# Designing a minibinder for a tautomerase domain protein

The target was a 4-oxalocrotonate tautomerase domain-containing protein.

Target sequence: MPTVEVTSTPLTPSTRLKAAIRLTRWLAAHGSDPAHAVVSFRAAEPMTYFAGGMPLTKFEDGTGEDRRARWASVVCHIHPERDHTYRAELAEEIKEALGLAADTAHLMVRFEATQPDRVLYLESGSMTNGRPLPAGHSQETGHSQEKGSRHAHS

Starting binder sequence: DDEIKEAARIILRAIDGGDEEDREFVEDLPEYLRFLRKYPPLFDRLISALIEEDPGFEDWYRRNIA

In silico complex, binder last:
């Protein structure tokens, strides 16, 4: 844990790979074990997602996949003790990773708390629990002031 | 196998392209590859694919990662 589940208009493999790496790096810089960071992508079928009663659609170029999401619905499973600053910064990082433009975007990011003892990983042939937060504190995010400072915590 | 080769091509294109959109991604690649070294099966497959696609990547690796 954490897990970032993206449902969006179809994205190219390049966008998905770069987003997954970017988000994994951000999560590692904010106290997660990158080996436990999972990012997944699912392309929305037509007429399956609606906001305000209106269907969400892909761009009309006809290629089937786009370099940027027209819209996305994202669920993040994170430690219950991650604070509002962490959630706000992760949502912003997701927005940037998906290339959403301010004038075309619908982005919803929802956070689900998942206790570390409710997640197990295969490590060296055994199942082990997810990593707890560092003792005594919710994860600080003081290095989020600049784009180039994503790795300051590590 | 084909997915690893596609990832290698995407990474090489970003390194070579000089695209402003890829600048931060490329700046972060050394830390990502150092992380991936902790997972030898995936690391070995990706590095082999990168070198196979572009033999000059081995010099880039020595300058930036090793």

All structures and binding effects described here came from computation, and none was measured.

## The second helix and the loop after it

Candidate 1 introduced p.Tyr39Met and p.Pro41Arg into the binder, and the model judged it more likely to bind than the starting design. The starting design had no reliable placement on the target. Now Met39, in the loop after binder helix 2, rested against target Pro34 and Ala35, a nonpolar patch suited to a flexible hydrophobic side chain. Binder Arg41, in helix 3, made no lasting contact. Either mutation could have helped, and this candidate became the parent, the design on which further mutations were made.

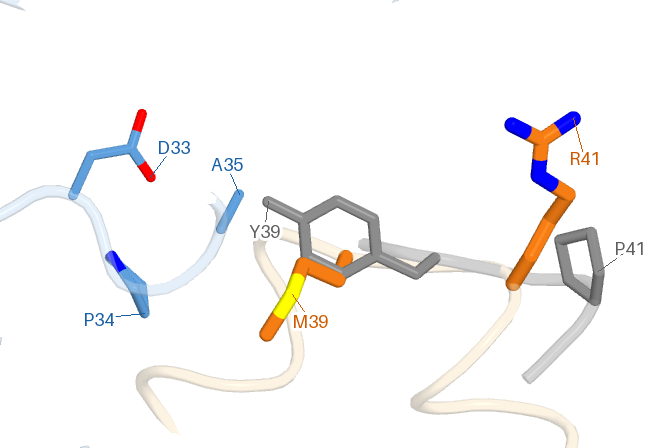
Binder p.Tyr39Met and p.Pro41Arg with target Asp33, Pro34 and Ala35, showing old side chains in gray, new ones in orange and target residues in blue. Throughout, dashed lines are the polar contacts of just the one model drawn; the text counts only contacts that most of the models share.

Candidate 2, with p.Glu31Asp and p.Asp59Ala, was far less likely to bind than the parent, by the model. Glu31 in binder helix 2 had lain against target Arg25 and formed a salt bridge with it, while Asp59 in helix 4 had no steady partner. Aspartate keeps the charge with a shorter reach, but the candidate could not be placed with confidence, so its contacts offered no explanation. The parent was kept.

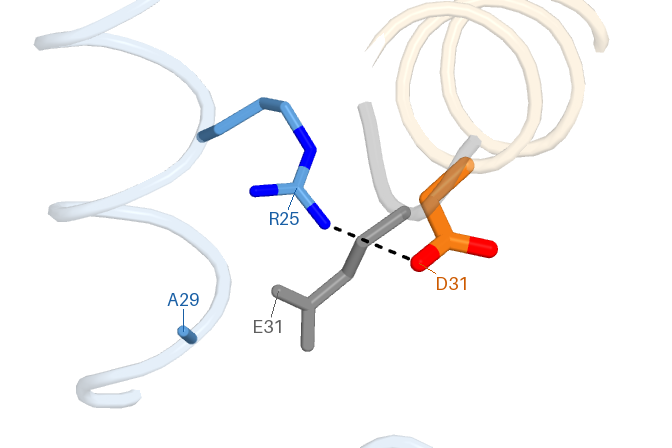
Binder p.Glu31Asp beside target Arg25 and Ala29.

Candidate 3 combined p.Glu6Gln, p.Arg13Lys, p.Phe35Ala and p.Leu42Met, and its predicted chance of binding rose. Phe35 in binder helix 2 had pressed against target Arg25, Ala28, Ala29 and Pro34, whereas alanine only grazed Ala28 and Pro34. Binder position 6 still brushed target Pro13, and positions 13 and 42 had no steady contact before or after. Removing a bulky ring may have let the helix settle more comfortably, although that mutation was not tested alone. All four were carried forward.

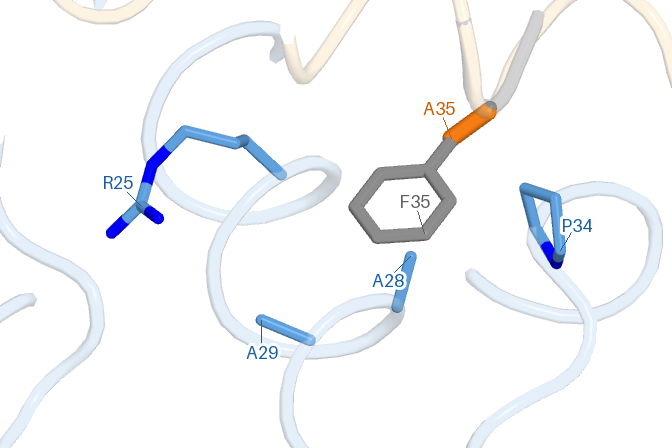
Binder p.Phe35Ala with target Arg25, Ala28, Ala29 and Pro34.

Candidate 4 carried p.Asp2Pro, p.Glu31Asp, p.Met39Ser and p.Asp59Ala, and the model rated it more likely to bind. Binder Asp31 stayed against target Arg25 but lost the salt bridge. Binder Ser39 only skimmed target Asp33, Pro34 and Ala35, while Met42 in binder helix 3 gained a contact with that alanine. Binder positions 2 and 59 remained without partners.

The smaller loop residue perhaps made room for Met42. Two of these mutations had fared badly together in candidate 2, so their effect appeared to depend on the surrounding sequence. Candidate 4 became the parent.

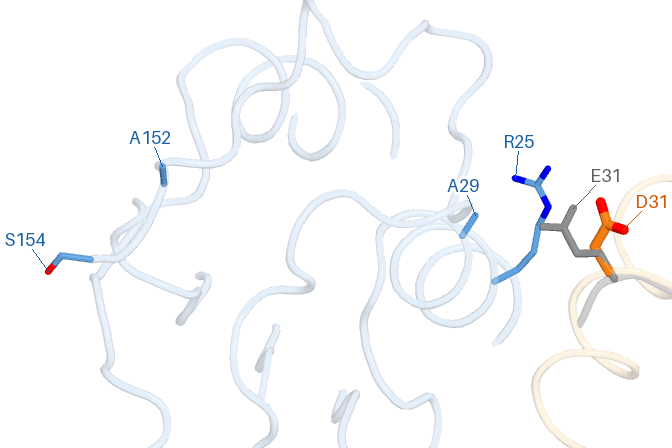
Binder p.Glu31Asp with target Arg25 and Ala29 among the residues drawn.

## The two binder helices facing target Pro13 to Arg25

Candidate 5 brought p.Gln6Leu, p.Ile10Tyr, p.Glu21Asp and p.Asp28Glu, which together made binding less likely in the model. Ile10 in binder helix 1 had nestled against target Ser14, Leu17 and Lys18. Tyrosine exchanged the Lys18 contact for target Pro13, which binder Leu6 no longer reached. The shorter binder Asp21 lost its salt bridge to target Arg67. Binder Glu28 kept the bridge to target Arg25 but came near the like charge of target Glu93. Any of these changes could have contributed, and none was retained.

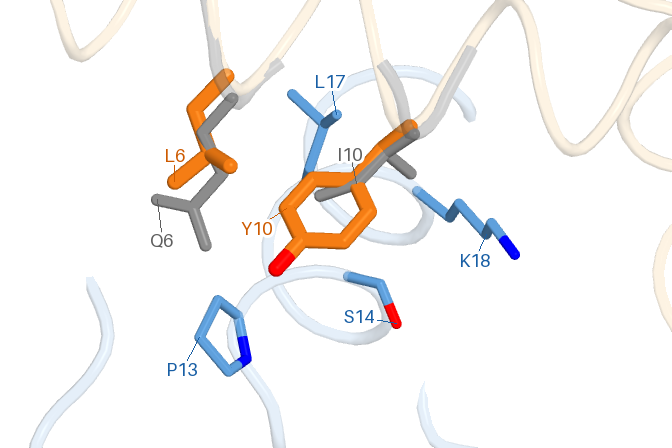
Binder p.Ile10Tyr and p.Gln6Leu with target Pro13, Ser14, Leu17 and Lys18.

Candidate 6 paired p.Tyr32Val with p.Glu58Ala and was predicted to be much less likely to bind. Tyr32 in binder helix 2 had spanned target Ile21, Thr24 and Arg25, while Glu58 in helix 4 had no lasting contact. No dependable bound arrangement emerged. Valine is shorter than tyrosine and less favorable in a helix, which made position 32 the likelier cause. The parent stood.

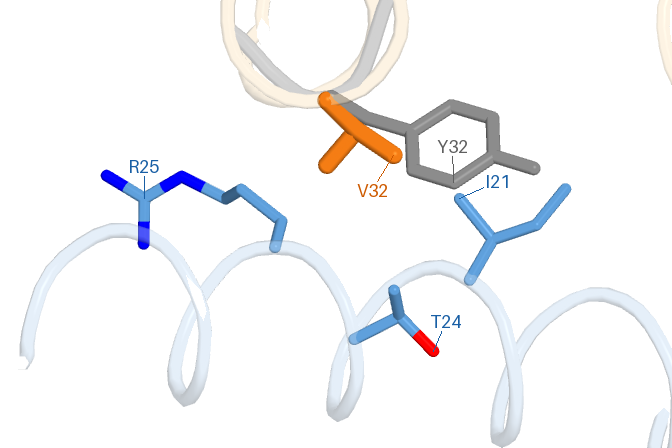
Binder p.Tyr32Val, laid onto the parent's pose, with target Ile21, Thr24 and Arg25.

In candidate 7, p.Ile10Arg and p.Met42Tyr sharply lowered the modelled likelihood of binding. Binder Arg10 lay against target Pro13, Ser14 and Leu17 and hydrogen-bonded to Ser14, but like tyrosine it gave up Lys18. Binder Tyr42 still met target Ala35, and binder Ser39 gained a hydrogen bond to target Asp33. Extra hydrogen bonds thus did not ensure improvement, possibly because compact, nonpolar isoleucine fitted beside target Leu17 better. Both mutations were dropped.

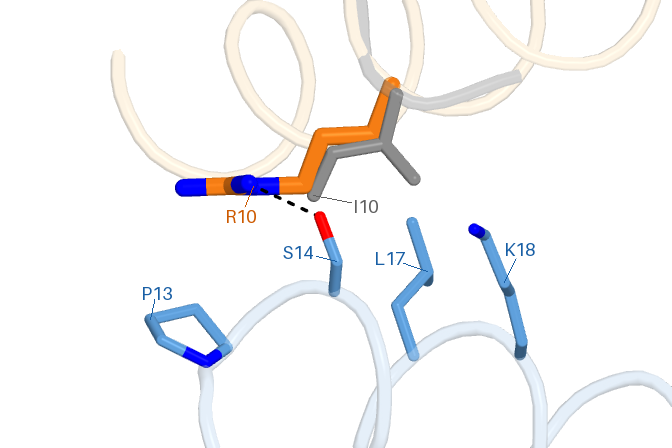
Binder p.Ile10Arg with target Pro13, Ser14, Leu17 and Lys18.

Candidate 8, with p.Leu12Val and p.Gly17Ser, was about as likely to bind as the parent, according to the model. Position 12 in binder helix 1 and position 17 in the following loop had no steady contact with the target in either form. That was consistent with the unchanged outcome, and the parent stayed.

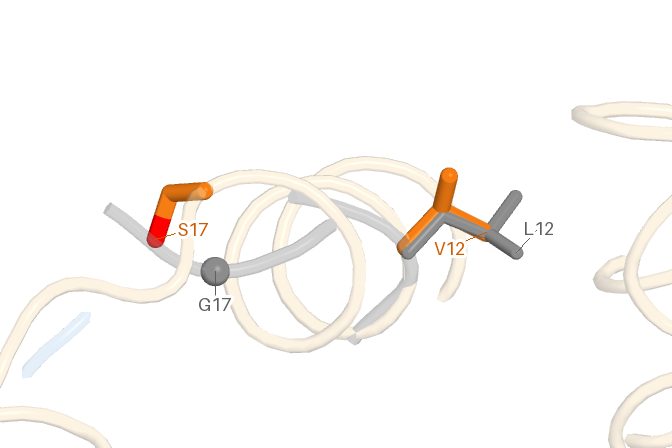
Binder p.Leu12Val and p.Gly17Ser, with no target residue near enough to draw.

## The center of the interface and its rim

Candidate 9 contained p.Gln6Glu, p.Asp19Thr, p.Tyr32Val and p.Met42Arg, and the model found it far less likely to bind. In the parent, the binder's loop residue Asp19 had bridged to target Arg67, Gln6 had brushed target Pro13, and Met42 had rested on target Ala35. The candidate had no trustworthy placement. Losing both the Asp19 charge and the central Tyr32 ring was a plausible cause, but the effects could not be separated. It was discarded.

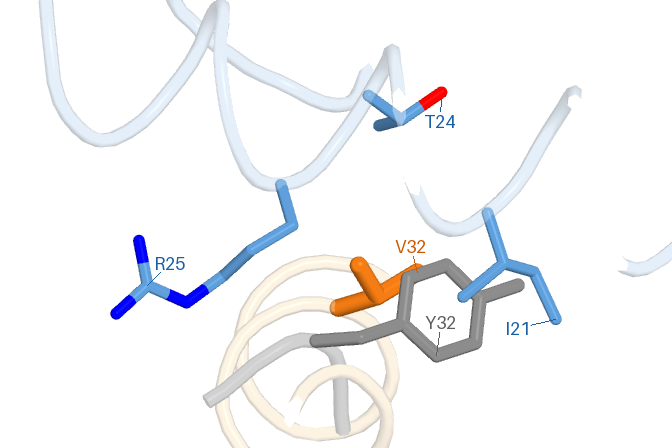
Binder p.Tyr32Val with target Ile21, Thr24 and Arg25.

Candidate 10 joined p.Tyr32Val to p.Phe43Leu, and its computed chance of binding fell steeply. Binder Val32 reached target Arg25 but neither Ile21 nor Thr24. Binder Ile11 also lost its hold on target Ile21, although binder Ala35 settled against target Pro34. Position 43, in binder helix 3, had no steady contact either way. Uncovering the hydrophobic target Ile21 may have been costly, and the parent was retained.

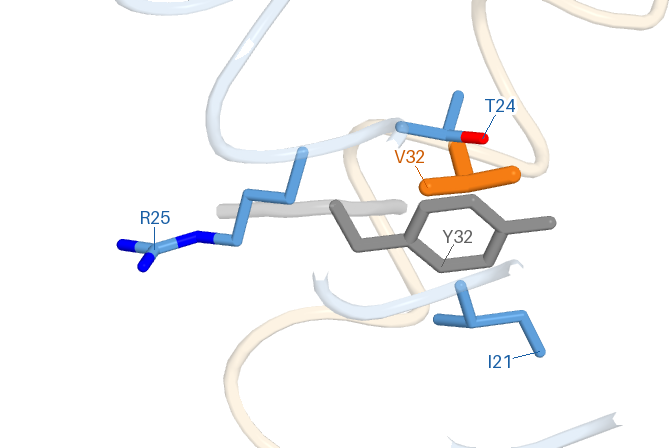
Target Ile21, Thr24 and Arg25 around binder p.Tyr32Val.

With p.Gln6Glu, p.Glu24Ala, p.Met42Arg and p.Glu52Ala, candidate 11 left the predicted likelihood of binding essentially unchanged. Alanine removed the salt bridge between Glu24 in binder helix 2 and target Arg22, suggesting that this pair was dispensable. Binder Arg42 still lay against target Ala35, as its long aliphatic stem would allow. Binder Glu6 still grazed target Pro13, and position 52 had no partner. The tolerance of Glu6 and Arg42 here pointed toward the other two mutations in candidate 9. Nothing was carried forward.

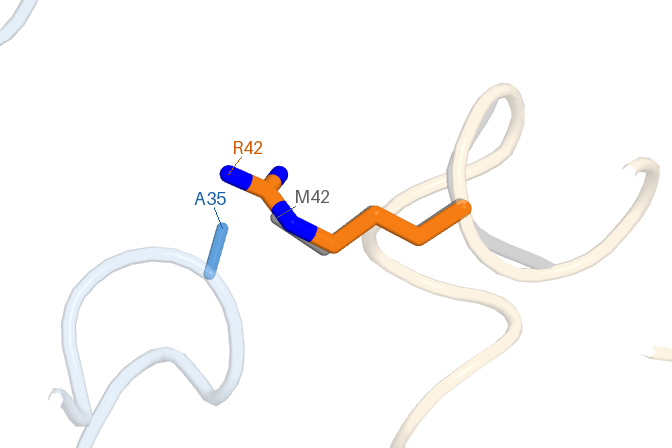
Binder p.Met42Arg beside target Ala35.

Candidate 12 comprised p.Lys5Arg, p.Asp16Lys, p.Tyr32Val and p.Ser39His, and by the model it was much less likely to bind. Binder Val32 reached target Ile21 and Arg25 this time, but still missed Thr24. Binder His39 leaned on target Ala35 alone, and binder Ile10 added a contact with target Pro13. Positions 5 and 16 in binder helix 1 made no lasting contact.

Valine at position 32 had now accompanied a large decline with four different sets of companions. Although it was never tested alone, this suggested that it could not fill the space of the ring. The parent remained.

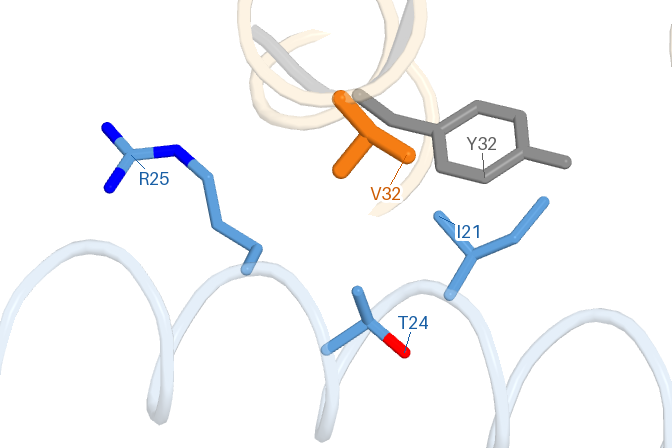
Binder p.Tyr32Val with target Ile21, Thr24 and Arg25, the parent laid onto the new pose.

## Around target Lys18 and Ile21

Candidate 13 introduced p.Gln6Phe, p.Glu21Gln, p.Leu29Ala and p.Met42Phe, and binding became far less likely in the prediction. In the parent's helix 2, Glu21 had paired with target Arg67 and Leu29 had lightly touched target Ile21. The mutations removed that charge, trimmed the leucine, and put rings at the positions that had faced target Pro13 and Ala35. With no reliable complex to inspect, the cause stayed unresolved, and the candidate was set aside.

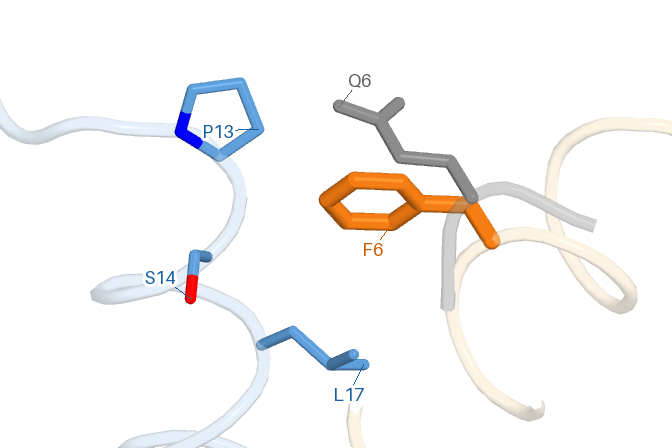
Binder p.Gln6Phe with target Pro13, Ser14 and Leu17.

For candidate 14, bearing p.Ile11Val, p.Phe25Ile, p.Leu36Ala and p.Ser39Asp, the model gave a much lower chance of binding. Binder Ile11 and Phe25 had both pressed against target Ile21, from helices 1 and 2 respectively. Val11 only grazed target Leu17 and Ile21, and Ile25 kept target Lys18 but lost Ile21. Binder position 36 still skimmed target Pro34, while Asp39 met target Ala35 and set a negative charge near target Asp33. Thinner hydrophobic cover and charge repulsion were both plausible costs. The parent was kept.

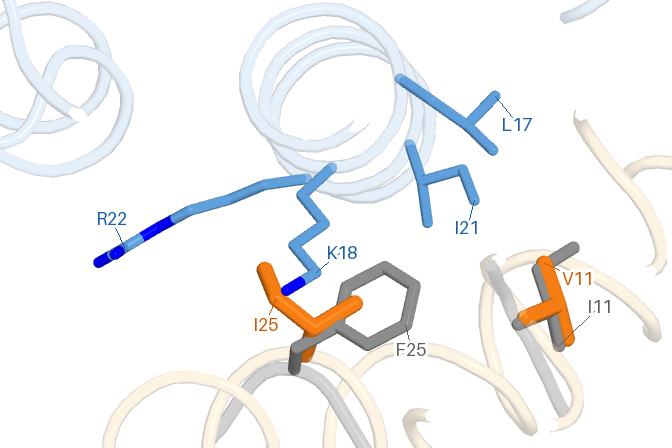
Binder p.Phe25Ile and p.Ile11Val with target Leu17, Lys18, Ile21 and Arg22.

Candidate 15 carried p.Gln6Tyr, p.Ala14Leu, p.Asp19Gly and p.Leu29Tyr, and was modelled as far less likely to bind. The larger binder residues Tyr6, Leu14 and Tyr29 turned glancing contacts into fuller ones with target Pro13, Lys18 and Ile21, respectively. However, binder Gly19 lost the salt bridge to target Arg67, and the binder shifted on the target. The added bulk may have displaced it, or the missing charge may have outweighed the new contacts. These mutations were not adopted.

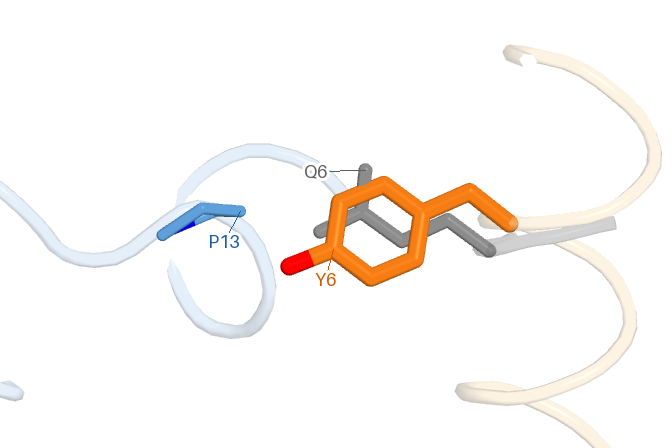
Binder p.Gln6Tyr beside target Pro13.

## The acidic side of the second helix

Candidate 16 combined p.Asp28Gln, p.Asp31Thr, p.Tyr32Phe and p.Ser39Thr, and the model considered it less likely to bind. Binder Phe32 preserved the contacts with target Ile21, Thr24 and Arg25, so the ring sufficed to make them. Binder Gln28 and Thr31 both stayed against target Arg25, but neither was charged, and the salt bridge from position 28 disappeared. Binder Thr39 met only target Ala35. Weaker attraction to the arginine was a reasonable explanation, though a role for the tyrosine hydroxyl or the loop could not be excluded. The parent stood.

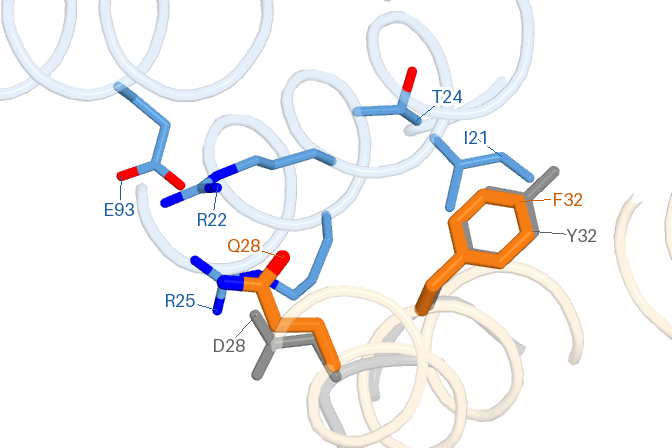
Binder p.Tyr32Phe and p.Asp28Gln with target Ile21, Arg22, Thr24, Arg25 and Glu93.

Candidate 17, with p.Ile10Tyr, p.Glu21Arg, p.Asp22Ser and p.Glu24Tyr, had a far lower predicted likelihood of binding. Binder Glu21, Asp22 and Glu24 had formed salt bridges with target Arg67, Lys18 and Arg22, respectively. The first charge was reversed and the others removed, while a ring replaced the isoleucine beside target Leu17. No convincing placement was found. A poorer match to this positive surface probably contributed, although no single mutation could be blamed, and none was kept.

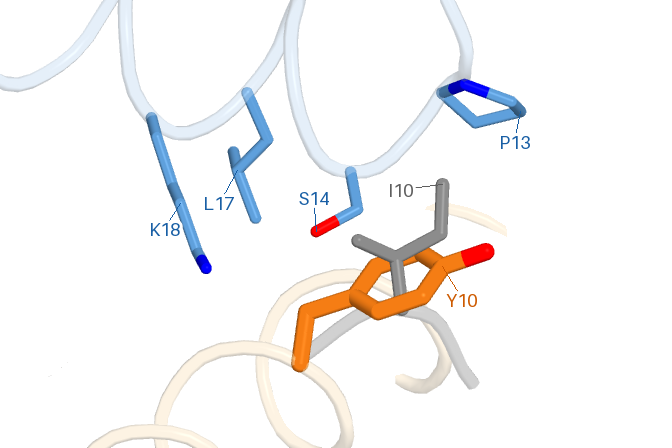
Binder p.Ile10Tyr with target Pro13, Ser14, Leu17 and Lys18.

## The whole interface

The best design was candidate 4, which the model rated far more likely to bind than the starting design, with a confidently predicted interface. Relative to the start, it carried p.Asp2Pro, p.Glu6Gln, p.Arg13Lys, p.Glu31Asp, p.Phe35Ala, p.Tyr39Ser, p.Pro41Arg, p.Leu42Met and p.Asp59Ala.

Final binder sequence: DPEIKQAARIILKAIDGGDEEDREFVEDLPDYLRALRKSPRMFDRLISALIEEDPGFEAWYRRNIA

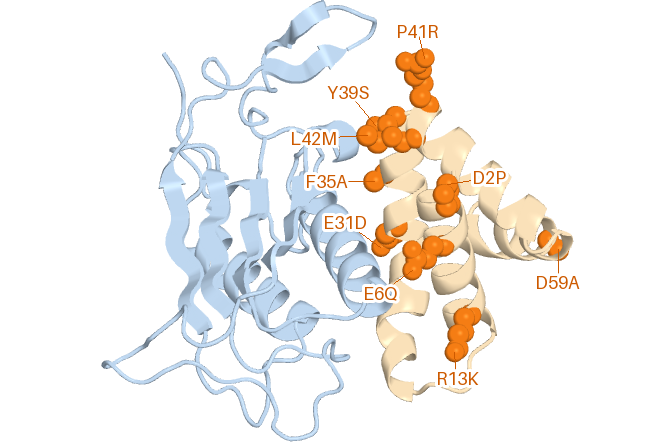
The final complex, with the target in pale blue, the binder in pale orange and side chains that differ from the start as orange spheres.

The predictions favored hydrophobic cover for the target helix bearing Leu17 and Ile21, supplied by binder Ala7, Ile10, Ile11, Phe25 and Tyr32. Because mutations came in groups, the preference at each position was an inference: isoleucine at 10 and 11, and aromatic rings at 25 and, most consistently, 32.

Around that center they favored acidic side chains, with binder Asp19 and Glu21 facing target Arg67, Asp22 facing target Lys18, and Asp28 and Asp31 facing target Arg25. The bridge from binder Glu24 to target Arg22 seemed optional. Near target Pro34 and Ala35, the favored binder had small residues at positions 35 and 39 and a long, flexible one at 42.

The changes to avoid, by these predictions, were valine at binder position 32, tyrosine or arginine at 10, smaller side chains over target Ile21, the loss of acids facing target Arg25 and Arg67, and negative charges brought close to target Asp33 or Glu93.